The target is a bacterial orotate phosphoribosyltransferase.

Target sequence: MSRDFIDAKYGLSRGADLQLACKVIVDELALAGIEFDAIGGLTLGADQFAHGVVTHLGDDREWFVVRKQAKGRGTNQLVEGAKLTSSSRVVLVDDIVTTGGSIQKAFEQVSETGAQVVAAVTMVDRSDIAAAYFAERAVPYLPVFTYHDLGIVPVGKSF

Starting binder sequence: MSPEMRAAIRRHRAIKYAKIELKEFNMELLAELIVEFKEENKGSGKTEEEIVEEAIDASIMITLRKNFSKLQEADAQ

In silico complex, binder last:
Amino acid sequence: MSRDFIDAKYGLSRGADLQLACKVIVDELALAGIEFDAIGGLTLGADQFAHGVVTHLGDDREWFVVRKQAKGRGTNQLVEGAKLTSSSRVVLVDDIVTTGGSIQKAFEQVSETGAQVVAAVTMVDRSDIAAAYFAERAVPYLPVFTYHDLGIVPVGKSF
Amino acid sequence: MSPEMRAAIRRHRAIKYAKIELKEFNMELLAELIVEFKEENKGSGKTEEEIVEEAIDASIMITLRKNFSKLQEADAQ
């Protein structure tokens, strides 16, 4: 197996691919009528899209990152980047969602800041868990690709 | 309608068509990747389940990258 083949499986590291993926994320949000101030999610899968989207937009919208573990002390250490407040409209983003744990953790941490989560966008959703989670919370959920689209078995099922 | 919105609509439509193509061809790609990954991981200690999950992830990313190239070509027109 060539190195190019293996390297390609680990994501959108090529700038043109990442740029296009970020354009797609912006398109889906715009077509859904979503207005937002900040975009981010749980590190590391979300980071490329958070940075790439705000770079593509080129305006005053901001990126943030949710850490898996607090870096220091205090109540503010899981969210880095944008300072999220009760007036912030936030989009959650992630690359591949399986069990939904990452995007649920991001939702919880962003909500603790008082910010409003106005949508969640995922590049690939491999289960039904995230869709149900956001539907229960009346948050628009926008997976670009799902396991149905890819013709694969959803996570949590065999056969 | 603005040029930006026209481009967004074109990309959205191209993604719809890509999904039809992906459903037809991803299983074939996955089968090839499973064979390749089993050979590459001989003696690694990885379980068959781990190898299959890696192949699924690889098939997803290869397919996305290929279809993003097609989207860039469509935007250039």

All structures and binding outcomes here are computed predictions, and none comes from an assay.

## Trial 1

Would the I9Y, I15M variant be expected to bind less well than its parent, the starting binder?

Prediction: Yes, less well. In the parent, I9 only grazes the target's L31, while I15 rests against the target's V24, V144 and F145. The variant has no reliable placement on the target. Flexible methionine may fill that hydrophobic patch less snugly, but the tyrosine could also be responsible.

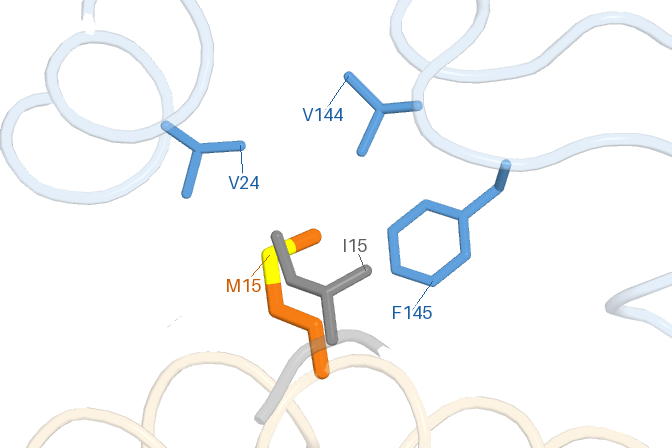
I15M beside the target's V24, V144 and F145, with the old side chain gray, the new one orange and target residues blue. These views use one predicted model apiece and draw its polar contacts as dashes; the text follows the consensus of the predictions, so the two can differ.

## Trial 2

Is predicted binding gained or reduced with R65F?

Prediction: Reduced. R65, on the binder's second helix, touches the target's A8 and lies near the positive charge of its R14. Phenylalanine removes that repulsion, yet the binding arrangement becomes uncertain. The site may suit a flexible polar chain better than a rigid ring.

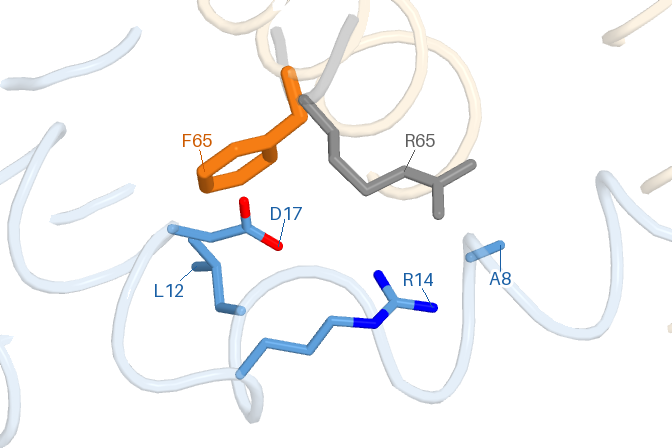
R65F with the target's A8, L12, R14 and D17.

## Trial 3

Is the K19V, R65Y variant a weaker or stronger partner for the target?

Prediction: Weaker, it appears. K19, on the first helix, hydrogen-bonds to the backbone of the target's V144, lies against its F145 and forms a salt bridge with its D149. Valine can make neither polar link, and tyrosine again puts a ring near the target's R14. With no dependable model of the complex, the two effects cannot be separated.

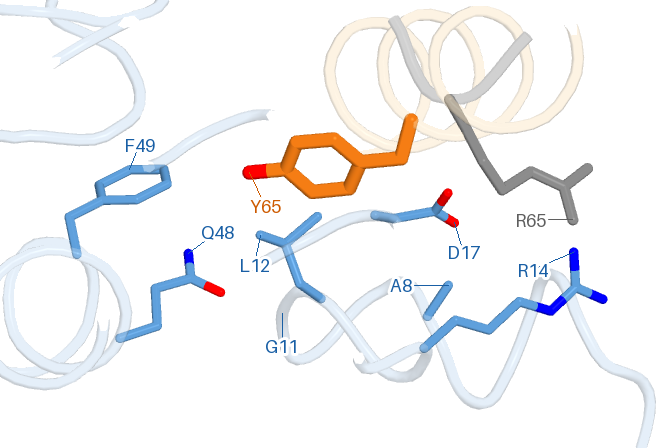
R65Y amid the target's A8, G11, L12, R14 and D17.

## Trial 4

True or false: relative to the parent, R11K would favor binding in the model.

Prediction: False; it would strongly disfavor binding. R11 lies against the target's K23 and forms a salt bridge with its D27. Lysine keeps the charge, but the variant finds no settled position. Arginine's longer reach and broad, hydrogen-bonding tip probably matter here.

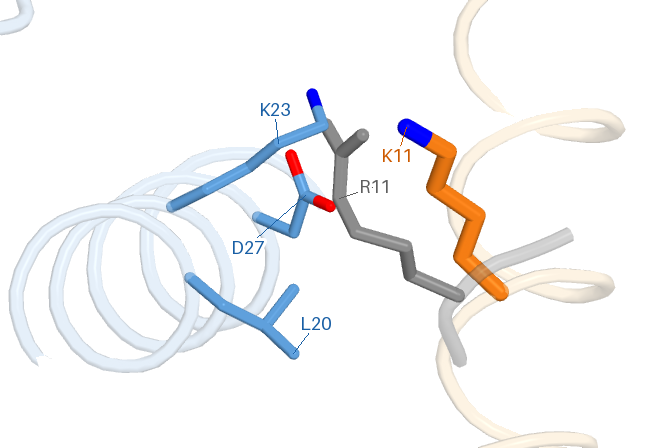
R11K near the target's L20, K23 and D27.

## Trial 5

Is the A8Y, I15E, I60V, Q72A variant a stronger binder?

Prediction: No, it is a much weaker one. The parent's A8 touches the target's D27, I60 meets its V124, R126 and L150, and Q72 touches its L20. The swaps enlarge the first of these binder residues, shorten the other two and put a charge in place of hydrophobic I15. Burying glutamate is plausibly costly, though the variant's uncertain placement leaves the cause open.

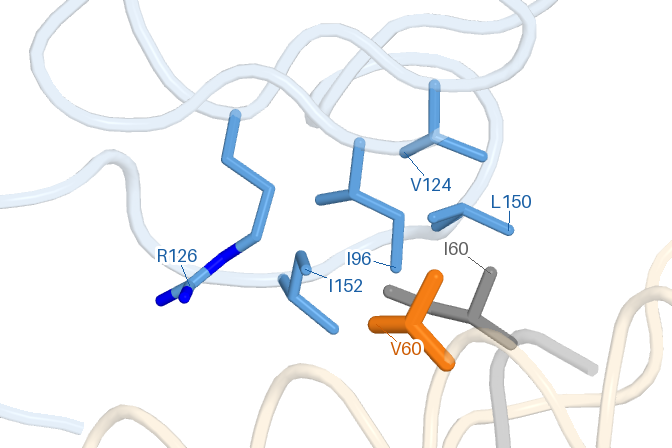
I60V with the target's V124, R126, L150 and I152.

## Trial 6

Does combining A31E, I56K, D57E and M61G hurt predicted binding?

Prediction: No, it helps greatly, and this variant becomes the parent. Position 31 has no lasting target contact before or after. K56 brings a like charge near the target's R126, which I56 only brushed, and E57 loses the salt bridge D57 made with it. G61 gives up methionine's packing against the target's G11 and L12.

These local changes do not explain the gain. Elsewhere, the binder's M5 reaches the target's A30, K23 meets its G151, and R65 hydrogen-bonds to its S13. Removing bulk at 61 may let the helices settle differently, but no swap is tested alone.

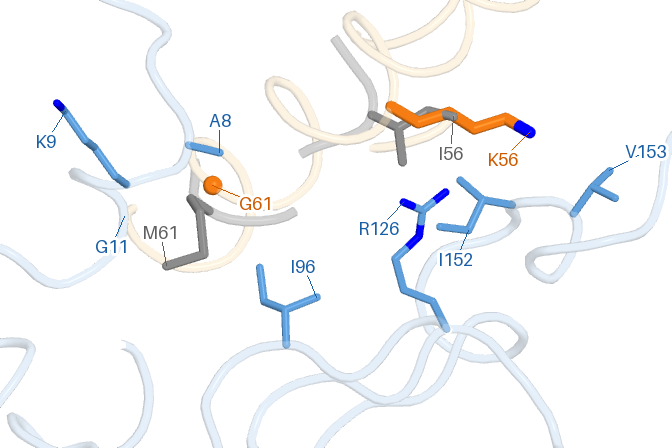
M61G and I56K with the target's A8, K9, G11, R126 and I152.

## Trial 7

Would the L22H, E40I variant be expected to bind less well than the parent?

Prediction: Yes, far less well. L22 sits against the target's F145, while E40 hydrogen-bonds to the backbone of its M1 and pairs with its R3. The swaps make a hydrophobic contact more polar and a charged contact hydrophobic. Either mismatch could explain why no convincing complex emerges.

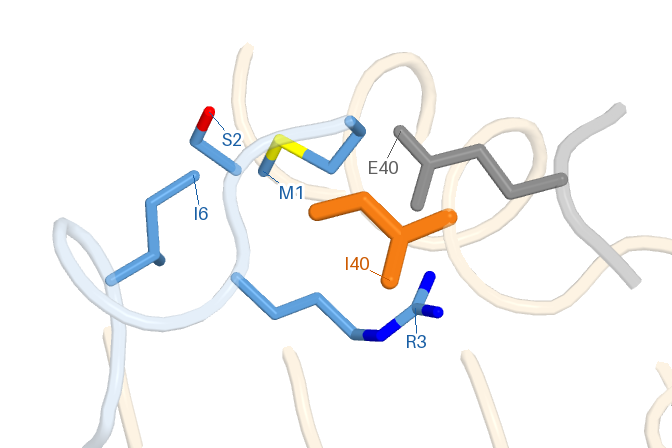
E40I, overlaid on the parent's pose, with the target's M1, S2, R3 and I6.

## Trial 8

Is predicted binding gained or reduced with L22F and L64Q?

Prediction: Greatly reduced. Both leucines contact the target's F145, one from each helix, and L64 also meets its V124. The variant cannot be placed with confidence. A ring at 22 may crowd this patch, and glutamine at 64 may bury a polar group without a partner.

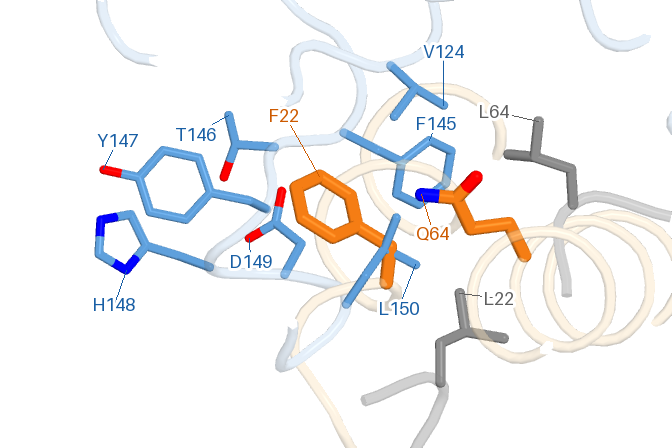
L64Q and L22F, overlaid on the parent's pose, near the target's V124, F145 and L150.

## Trial 9

Is the I15Y, N26E, F37Q, E40W variant a weaker or stronger partner for the target?

Prediction: Much weaker, it appears. In the parent, I15 contacts the target's V24 and F145, N26 hydrogen-bonds to the backbone of its L150, and F37 and E40 both touch its M1. Tyrosine adds bulk, glutamine replaces a hydrophobic ring, and tryptophan cannot form E40's salt bridge. The bound geometry is unresolved, and no single swap can be blamed.

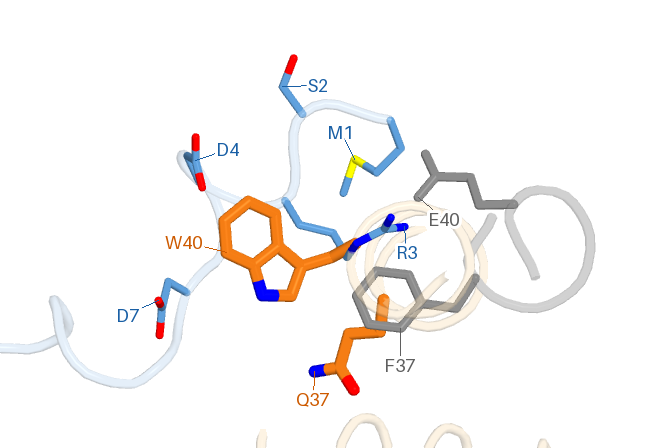
E40W and F37Q, overlaid on the parent's pose, with the target's M1, S2, R3 and D4.

## Trial 10

True or false: relative to the parent, N26K would favor binding in the model.

Prediction: False; it would strongly disfavor binding. N26 both rests on the target's L150 and hydrogen-bonds to its backbone. With lysine, no trustworthy arrangement remains. A short, neutral amide seems to fit this backbone site in a way that a long, charged chain does not.

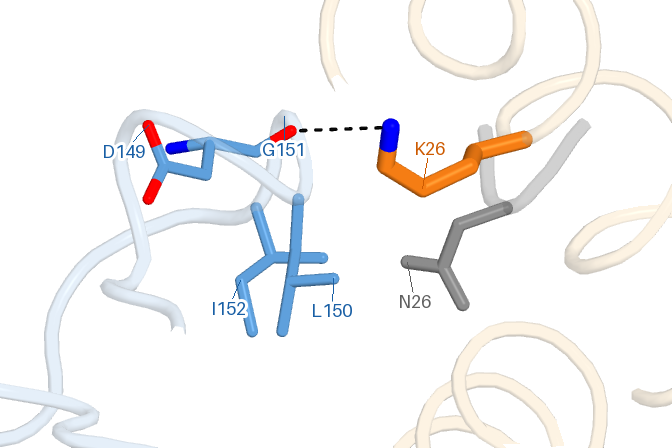
N26K beside the target's D149, L150, G151 and I152.

## Trial 11

Is the A58M, Q72R variant a stronger binder?

Prediction: Yes, stronger, and both swaps pass into the parent. M58 packs against the target's I6, which alanine hardly reached. R72 keeps glutamine's contact with the target's A16 and adds a salt bridge to its D17, despite the nearby positive R14. The binder's R65 also gains the target's Y10. Together these seem to outweigh contacts lost by the binder's I60, F68 and D75, though each swap's share is unknown.

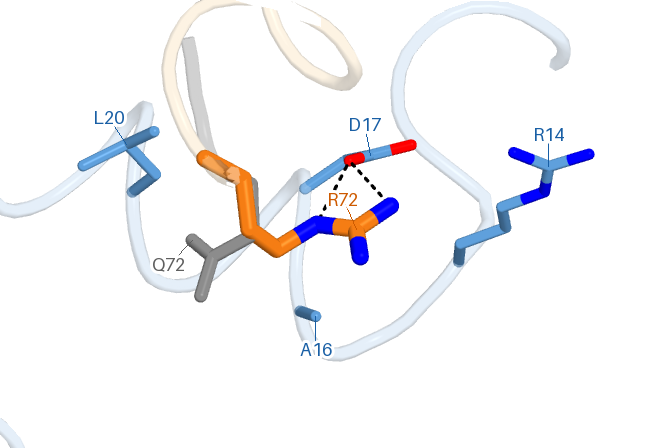
Q72R with the target's R14, A16, D17 and L20.

## Trial 12

Do E54D and L71F hurt predicted binding?

Prediction: Yes, they hurt it. Position 54 makes no consistent target contact with either acid, and F71 lies against the target's L20 just as leucine does. The binder's L22 and I60 even gain contact with the target's L150, so the contacts do not account for the decline.

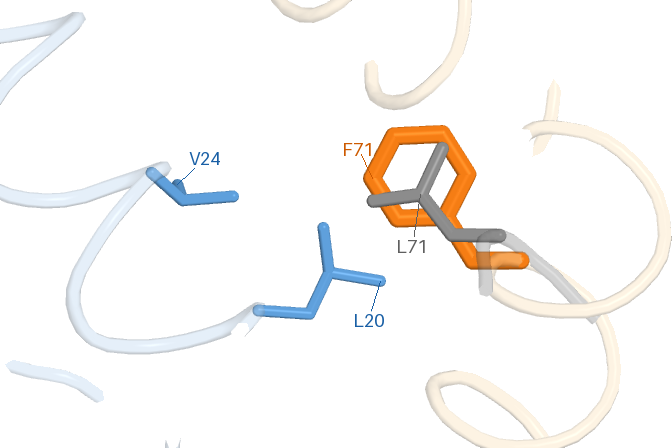
L71F near the target's L20 and V24.

## Trial 13

Would the R11T, N26L, K56V, L64I variant be expected to bind less well than the parent?

Prediction: Yes, far less well. T11 hydrogen-bonds to the target's K23 and D27 but loses arginine's salt bridge. L26 touches the target's L150 and I152 without asparagine's backbone hydrogen bond. V56 removes a like charge near the target's R126, and I64 trades the target's M123 for its L12 while keeping V124 and F145.

The binder's M5, I15 and M27 also lose contacts, while its A8 and K23 gain some. The changes at 11 and 26 are the likeliest causes, since single swaps at both were costly in trials 4 and 10.

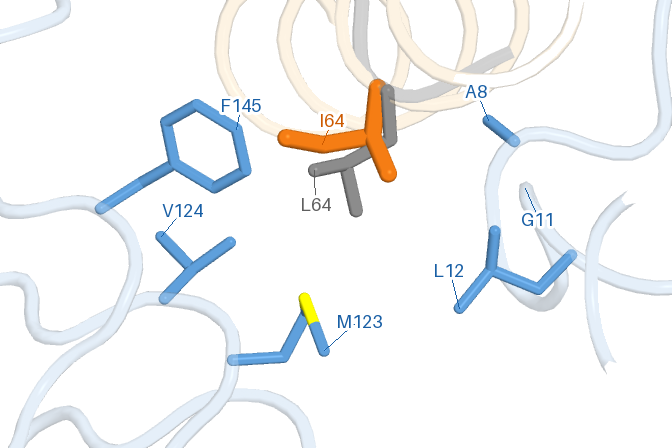
L64I among the target's L12, M123, V124 and F145.

## Trial 14

Is predicted binding gained or reduced with E53S and E54D?

Prediction: Neither; it is about unchanged, and the parent stays. S53 gives up glutamate's salt bridge with the target's R126. D54 now touches the target's F5, and the binder's E57 gains contacts with the target's F5 and A8, including a hydrogen bond to the A8 backbone. These may offset the lost bridge, or it may contribute little.

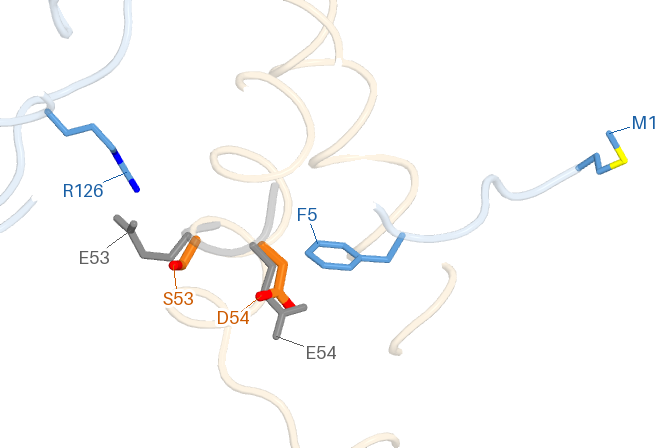
E54D and E53S with the target's M1, F5 and R126.

## Trial 15

Is the K23R, M58Y variant a weaker or stronger partner for the target?

Prediction: Apparently neither, so the parent is retained. R23 keeps lysine's contacts with the target's D149 and G151 and adds a hydrogen bond to the backbone of its H148. Y58 still meets the target's I6 and also reaches its R3. Both sites seem to have room for larger side chains, but the extra contacts bring no clear benefit.

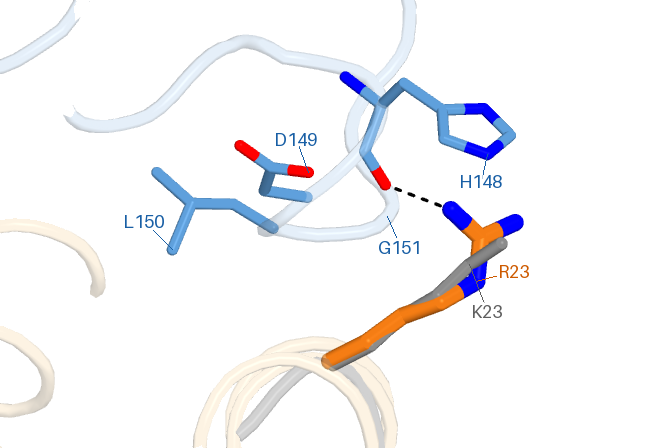
K23R beside the target's H148, D149, L150 and G151.

## Trial 16

True or false: relative to the parent, K19S would favor binding in the model.

Prediction: False; it would disfavor binding. Serine only skims the target's D149, losing lysine's salt bridge there, its hydrogen bond to the V144 backbone and its packing against F145. The binder's L71 also leaves the target's L20. This single swap suggests that position 19 needs length and positive charge, consistent with trial 3.

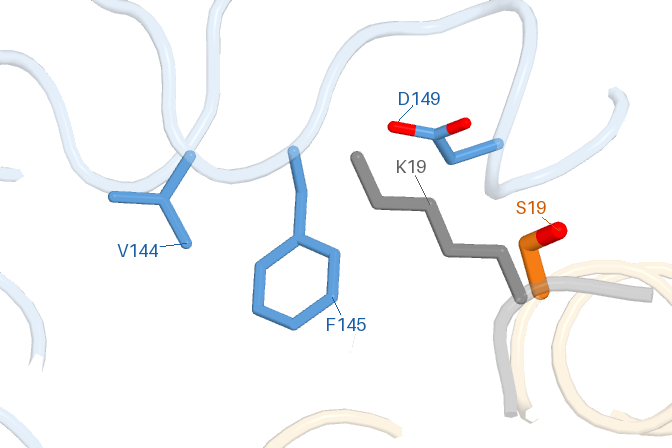
K19S with the target's V144, F145 and D149.

## Trial 17

Is the N67F variant a stronger binder?

Prediction: Yes, stronger, and the swap is kept. N67 touches only the target's F145, whereas phenylalanine covers both V144 and F145. The binder's I15 and L22 lose contact with F145, while its A8, R11 and H12 adjust their packing along the target's helix. An aromatic ring probably suits this hydrophobic surface better than a polar amide.

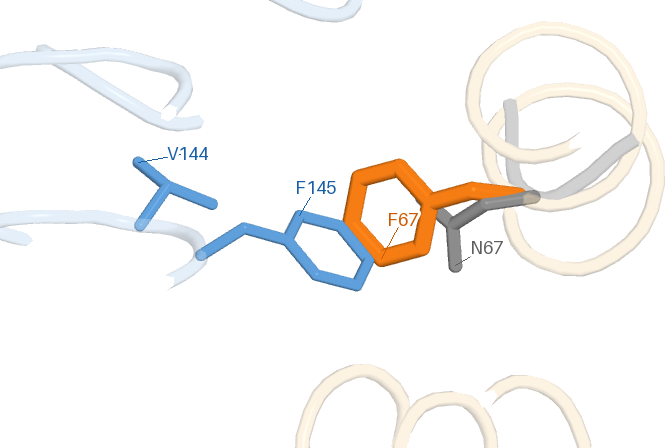
N67F with the target's V144 and F145.

## What the target wants

The best design is the trial 17 variant, predicted to bind far better than the start. It carries A31E, I56K, D57E, A58M, M61G, N67F and Q72R.

Final binder sequence: MSPEMRAAIRRHRAIKYAKIELKEFNMELLEELIVEFKEENKGSGKTEEEIVEEAKEMSIGITLRKFFSKLREADAQ

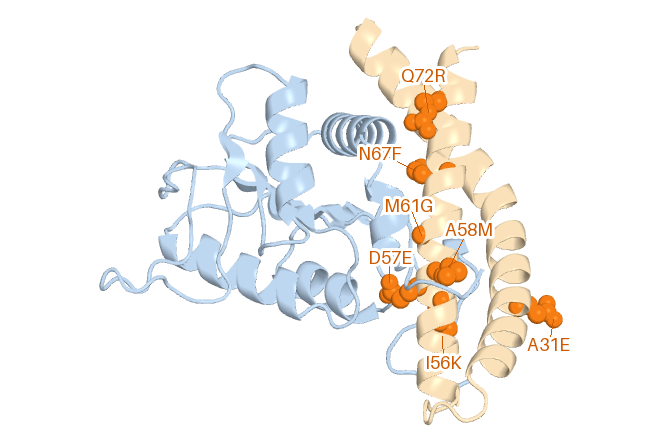
The whole final complex, with the target pale blue, the binder pale orange and side chains that differ from the start as orange spheres.

On the binder's first helix, the predictions favor precisely placed polar groups: arginine at 11 for the target's D27, lysine at 19 for its D149 and V144 backbone, and asparagine at 26 for its L150 backbone. On the second, they favor flexible, polar R65, which ends up hydrogen-bonded to the target's Y10 and S13.

The modelled hydrophobic core places the binder's I15 on the target's V24, I60 and L64 on its V124, F67 on its V144 and F145, and F68 and L71 on its L20. Of these, only F67 is tested alone. Glycine at 61, methionine at 58 and arginine at 72 are favored as parts of combinations, while positions 23, 53 and 58 appear to tolerate some change.

The predictions argue against shortening R11 or K19, replacing N26, or putting an aromatic ring at 65. Less certainly, since those swaps come in groups, they disfavor polar residues at 15 and 64, rings at 15, 22 and 71, and hydrophobic replacements for E40.